Designing a minibinder against UPF0102 protein COT25_03000

This site on UPF0102 protein COT25_03000, from the Parcubacteria group, posed a mixed chemical problem. A binder had to satisfy the backbone of an exposed strand edge, cover nonpolar patches beside it, and accommodate many lysines and arginines along with a few acidic side chains. All structures and binding effects described here came from computation rather than measurement.

Target sequence, possibly one domain of the protein: MKHIQVGNTGERIARKFCIRKGWNILHTNWRAGRGELDIVAQDGATTIFIEVKSRTSDTFGYPEEALTPHKQQSLRKVISAYCAHFRITRFRVDVLCVEIKGRKANVRHLKDVELLPNSR

Starting sequence of the 72-residue minibinder: MELSPRQQFLLRVLARTSPEWWRSASREDKRRFLEETRAELAELGVDVHPGAVEQVEEHVDFSIIDLDDDDQ

A model of the two together, with the target as the first chain:
């Protein structure tokens, strides 16, 4: 229950974050094969793939865990599927680390993570 | 597949500060924290370009969101 509640709250907070940025949310929890995209948003002409990590203040595992080699490989595959399906040509990848502290949440936003080797 | 020095710096910055402090800190305090963070990485053998300090806010942002405000 605690893990599930934190995850659901974290994604809800991440959606609020996106809306406050003025981004349009295109999809949540979009799946292809065995991969999943937490949030797909759009800011103008740029599609933003957003990985959400939720923690309580007592929990270890911060942005480094969101970017493990295994996670990066998984993200590359599902992002490639999304871009092929929807013909996306301009995108970036962001990470939102959500730390739930009582009735507030601290959001740490890492913009434009380097996942795809041919992107310059 | 190793993270670049710049990416390691940004992740360390994210991990070692709080949104509350970041929002209230002066530009000088932020610069000192960022330079100290860069120096710590140098001690670990990770050479972060000094220009990365100037570019942190292009890649890192901190927000506080009220869970009870406008909830769906």

In the starting model, the binder's strand paired with the target strand running from Ala105 to Lys111. Its first helix lay against the target's Pro63, Leu67 and Leu110, and its acidic tail reached basic residues nearby. Each variant was made from the working design, the best so far, and compared with it. Substituted residues always belong to the binder, and their contact partners to the target.

Variant 1. Q7H and E57L changed first-helix Gln7, which grazed Leu67, Leu110, Val113 and Glu114, and fourth-helix Glu57, which had no steady partner. Predicted binding was far weaker. The binder could not be placed with confidence, and the sparse original contacts did not explain why.

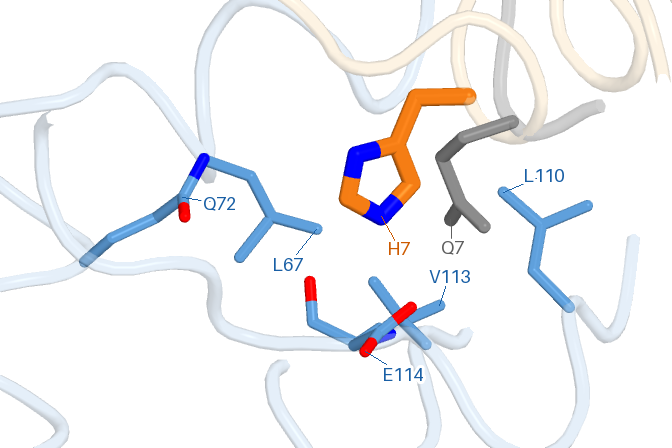
Q7H is shown near target Leu110, Val113 and Glu114, with the old side chain gray, the new one orange and target residues blue. Each close-up shows one of several predicted models, with close polar atoms joined by dashes; only those that persist from model to model count as bonds in the text.

Variant 2. L14Q and L67F replaced two leucines. Leu14, in the first helix, rested on Pro63, Arg108 and Leu110, while the tail's Leu67 lay against Ile13, Arg103 and Lys104. A large predicted loss followed, with no reliable model of the complex. A polar amide may have suited the first patch poorly, or a rigid ring may have crowded the second.

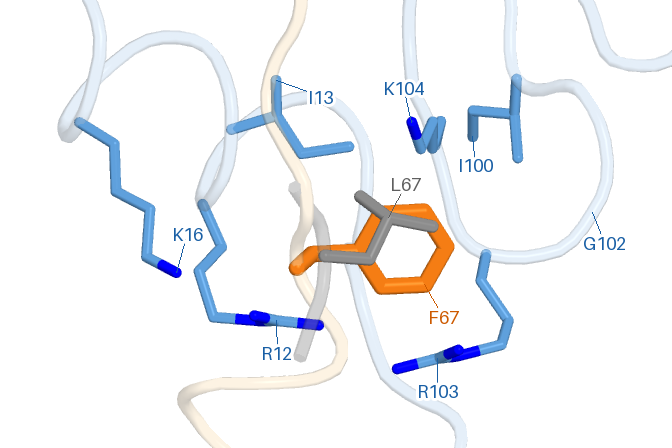
L67F is shown with target Ile13, Arg103 and Lys104.

Variant 3. I64Q altered a strand residue lying against Lys104, and D71I removed a tail carboxylate paired with Arg12 and Lys16. The variant was predicted to bind more weakly. Gln64 kept the Lys104 contact and hydrogen-bonded to Asn106, but Ile71 found no lasting partner. The lost charge pairing may have outweighed the additions.

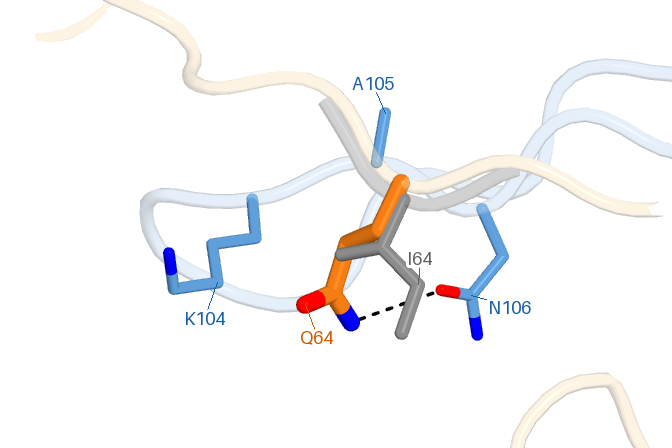
I64Q is shown with target Lys104, Ala105 and Asn106.

Variant 4. F62Y added a hydroxyl to the strand phenylalanine that leaned on Arg108. Predicted binding weakened. Tyr62 still met Arg108, while in the binder's tail Asp70 gained a salt bridge to Arg12 and Asp71 lost its bridge to Lys16. These shifts gave no clear explanation.

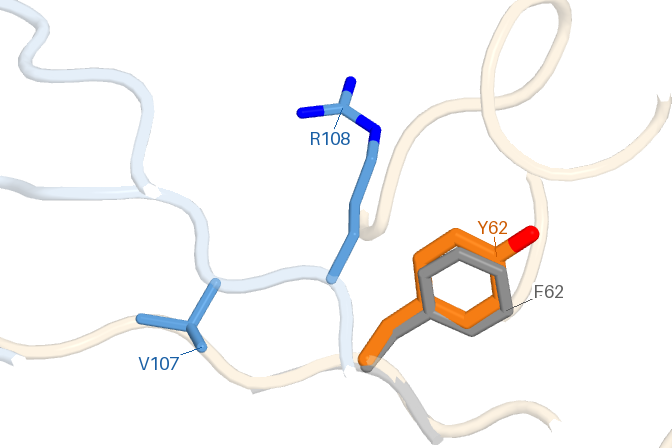
F62Y is shown beside target Val107 and Arg108.

Variant 5. S63A removed the hydroxyl from a strand serine that touched Phe17 and paired through its backbone with Val107. This brought a predicted gain, and the variant became the working design. Ala63 kept the same partners, and elsewhere the binder's Leu14 lost Pro63 and its Asp71 lost Lys16, so the contacts did not account for the improvement.

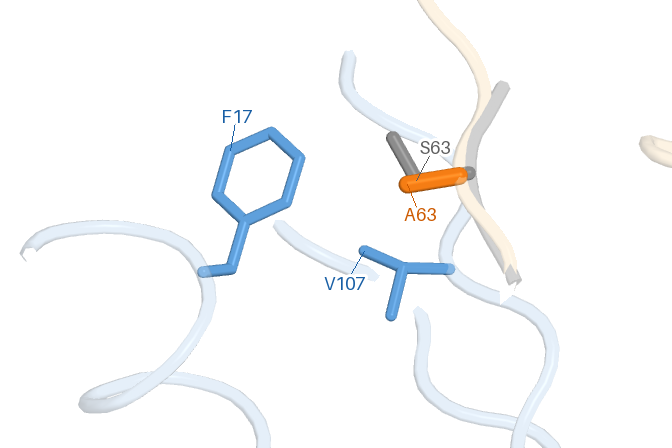
S63A is shown beside target Phe17 and Val107.

Variant 6. A63D changed that alanine, still against Phe17 and Val107, and D66Y replaced a strand aspartate that only brushed Lys16, Arg103 and Lys104. Predicted binding was stronger, and both substitutions were carried forward. Asp63 kept the old contacts and added a salt bridge to Arg20. Tyr66 lay against Lys104, which also paired with the binder's Glu20. A carboxylate suits an arginine and a ring can cover a lysine's hydrocarbon stem, so either substitution could have helped.

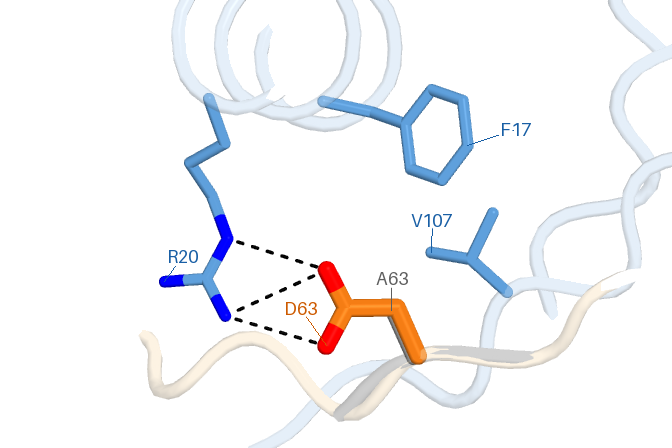
A63D is shown with target Phe17, Arg20 and Val107.

Variant 7. H59E changed the fourth-helix histidine whose backbone bonded to Lys111, and D68E lengthened a tail residue that scarcely reached Arg103. The predicted loss was large. Glu59 kept the backbone bond, Glu68 only grazed Lys16, and the binder's Leu11 came away from Leu110. Looser helix packing may have contributed, but it could not be traced to either substitution.

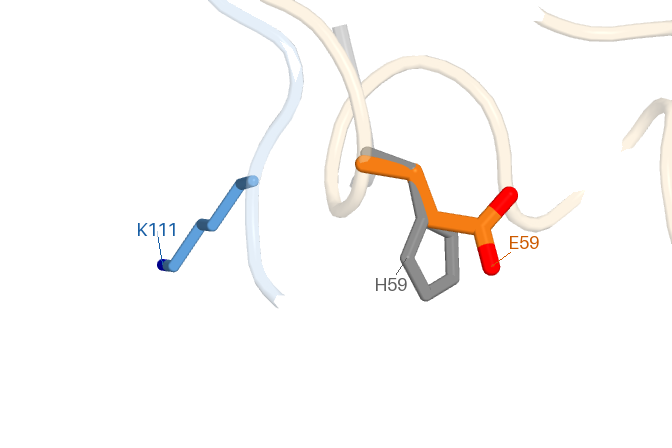
H59E is shown beside target Lys111.

Variant 8. D61H replaced a strand aspartate that formed a salt bridge with Lys21 and met His109 through both backbone and side chain. Predicted binding was about the same, so the working design stood. His61 gave up the salt bridge but kept the strand pairing, added a hydrogen bond to His109 and touched Lys111. The new contacts perhaps offset the lost one.

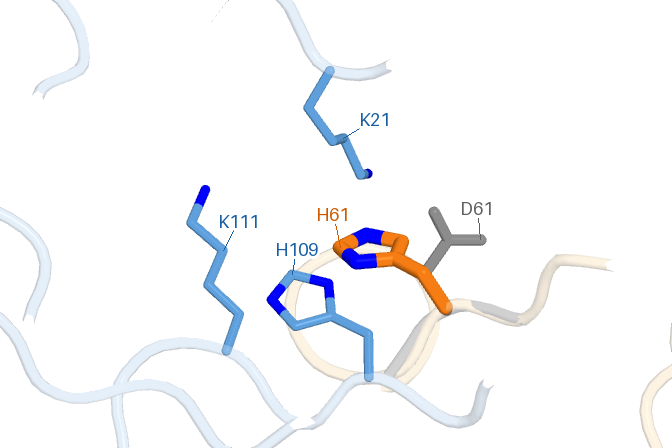
D61H is shown with target Lys21, His109 and Lys111.

Variant 9. I65M changed the strand isoleucine nestled among Ile13, Lys16, Phe17, Arg20 and Val107, and D68E again extended the aspartate near Arg103. The pair gave a predicted loss. Met65 kept the same neighbors, and Glu68 formed a salt bridge with Lys16. Flexible methionine may have suited the strand less well than branched isoleucine, although D68E could also have been responsible.

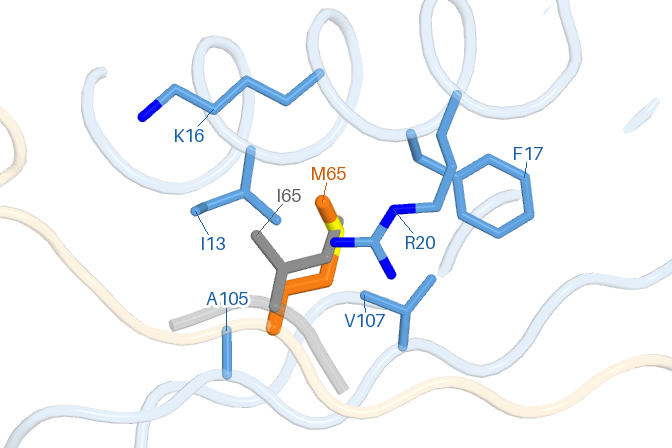
I65M is shown among target Ile13, Lys16, Phe17, Arg20 and Val107.

Variant 10. L14D put a carboxylate where leucine covered Pro63, Arg108 and Leu110, and P19T replaced a second-helix proline touching Asn106. Predicted binding fell sharply, leaving the binder's position uncertain. Burying a charge against a largely nonpolar patch was a plausible cost, as was losing the proline's rigidity.

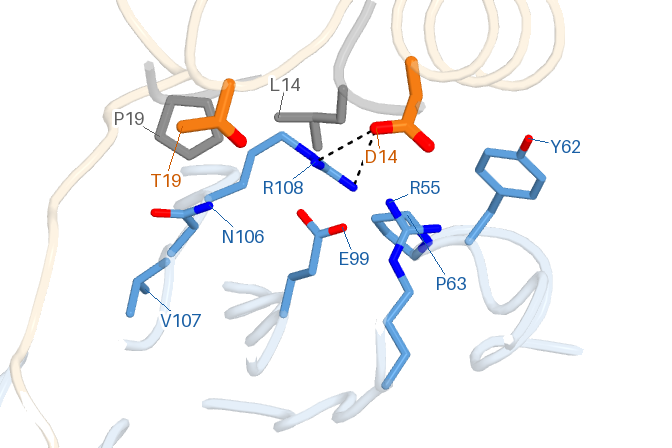
L14D and P19T are shown near target Pro63, Asn106 and Arg108.

Variant 11. V60G removed the side chain of a strand valine that made only light contact with His109 and Leu110. On its own it made predicted binding much weaker, and no dependable complex emerged. Valine favors strand geometry whereas glycine is very flexible, so Val60 probably helped hold the binder's strand in shape.

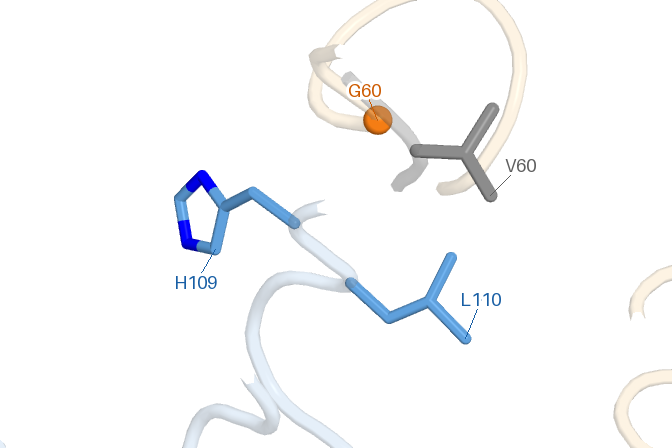
V60G is shown beside target His109 and Leu110.

Variant 12. L3H changed a residue in the opening loop that skimmed Gln72 and Leu116, and A15R enlarged a first-helix alanine that hardly reached Pro63. The result was a predicted gain, and both entered the working design. His3 settled against the target's Leu67, while Arg15 lay along Tyr62 and formed a salt bridge with Glu64. Arginine's reach and charge seemed well matched to that aromatic and acidic pair, though its share of the gain was not isolated.

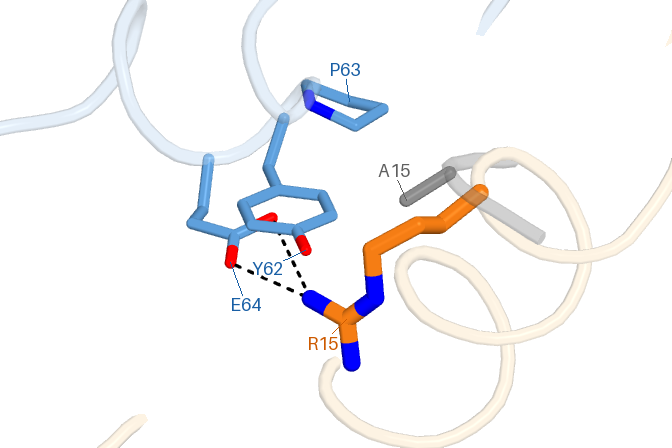
A15R is shown with target Tyr62, Pro63 and Glu64.

Variant 13. E2S changed a loop glutamate that grazed Leu116, and H59F replaced the histidine bonded through its backbone to Lys111. Predicted binding barely moved, and neither was kept. Ser2 remained peripheral, while Phe59 preserved the backbone bond and touched Asp112, apparently to little effect.

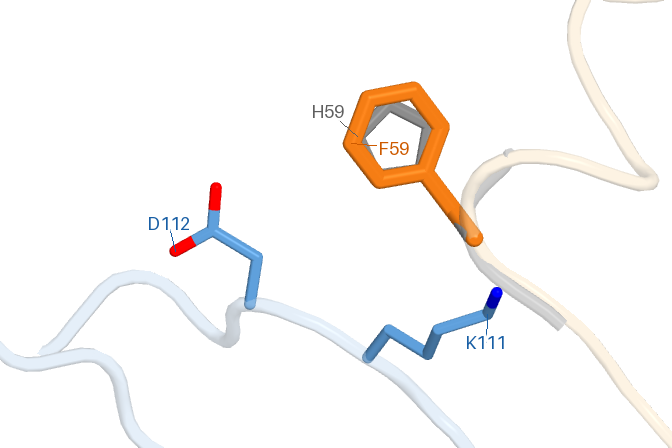
H59F is shown with target Lys111 and Asp112.

Variant 14. H59F was made alone, on the same histidine next to Lys111. There was no appreciable predicted change, and the histidine stayed. Phe59 again held the backbone bond, this time without the Asp112 contact, suggesting that either ring could serve here.

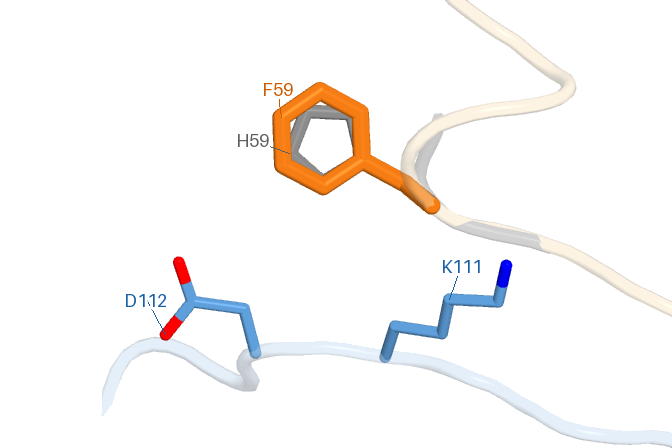
H59F is shown near target Lys111 and Asp112.

Variant 15. R6H replaced the first-helix arginine that formed a salt bridge with Glu114. Predicted binding held level, and the arginine was retained. His6 had no steady partner, so the bridge seemed to contribute little, as is common for charge pairs exposed to water.

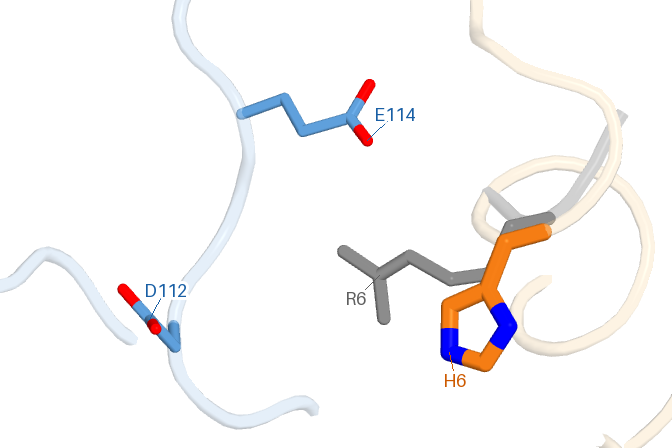
R6H is shown near target Asp112 and Glu114.

Variant 16. Q7E charged the glutamine that now lay against Glu114 and hydrogen-bonded to its backbone, and Y66D restored aspartate where tyrosine covered Lys104. Weaker binding was predicted. Glu7 kept the hydrogen bond but sat close to the like charge of Glu114. Asp66 barely reached Lys104, and the binder's Glu20 lost its bridge to that lysine. Repulsion and lost packing were both plausible causes.

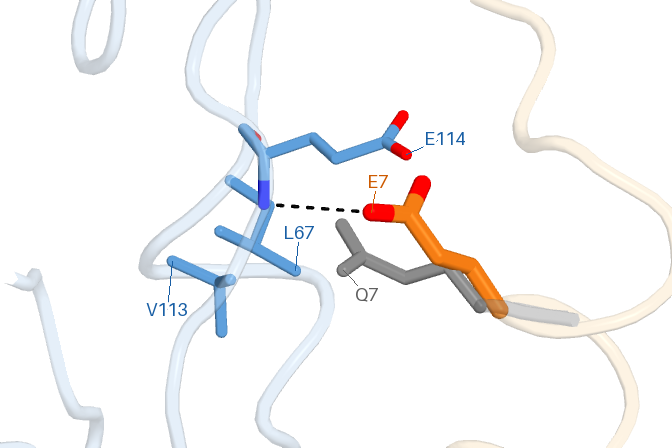
Q7E is shown with target Leu67, Val113 and Glu114.

Variant 17. M1Q changed the terminal methionine resting on Leu116, and L14Y put a ring in place of the leucine on Pro63, Arg108 and Leu110. A large loss was predicted. Gln1 hydrogen-bonded to Ser119, and Tyr14 left Pro63 to reach Cys97 and His109, losing the backbone bond to Arg108. The binder's Arg6 also parted from Glu114. The bulkier ring may have shifted the helix, though M1Q could have contributed.

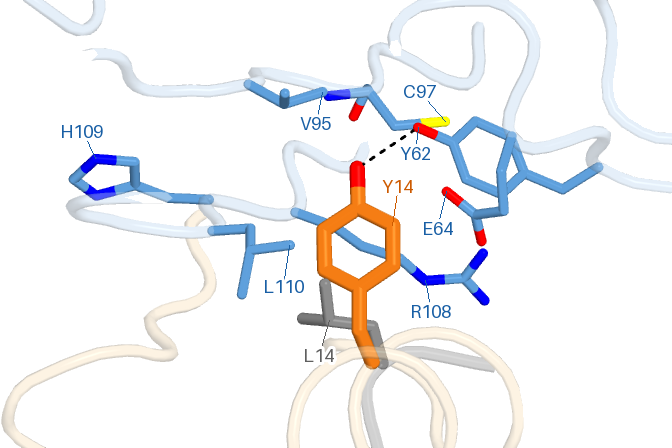
L14Y is shown among target Cys97, Arg108, His109 and Leu110.

The best design overall was variant 12, which differed from the start by L3H, A15R, S63D and D66Y. Its interface was modelled with confidence, and its predicted binding was far stronger than that of the starting design.

Final sequence: MEHSPRQQFLLRVLRRTSPEWWRSASREDKRRFLEETRAELAELGVDVHPGAVEQVEEHVDFDIIYLDDDDQ

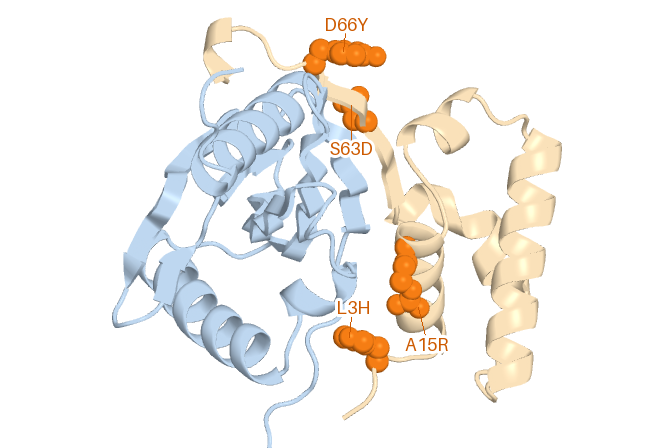
The final complex is shown with the target pale blue, the binder pale orange and the side chains that differ from the start as orange spheres.

For this target, the predictions favored a binder strand paired with Ala105, Val107, His109 and Lys111. On the binder, that strand carried valine at 60, phenylalanine at 62 against Arg108, and isoleucine at 65 against Ile13 and Phe17. Leucines at 10, 11 and 14 covered the target's patch around Pro63 and Leu110. Every replacement of Leu14 came with a large predicted loss, though always alongside another substitution.

Around this core, the favored binder had aspartate at 63 facing Arg20, tyrosine at 66 over Lys104, histidine at 3 against Leu67, and arginine at 15 reaching Tyr62 and Glu64. These arrived in pairs, so their individual worth remained uncertain. An acidic tail matched the target's Arg12, Lys16 and Arg103. Binder positions 6 and 61 tolerated histidine, and 59 tolerated phenylalanine. The predictions argued most directly against glycine at 60 and tyrosine at 62, and more tentatively against polar or bulky residues at 14, an acid at 7 beside Glu114, and glutamate at 68.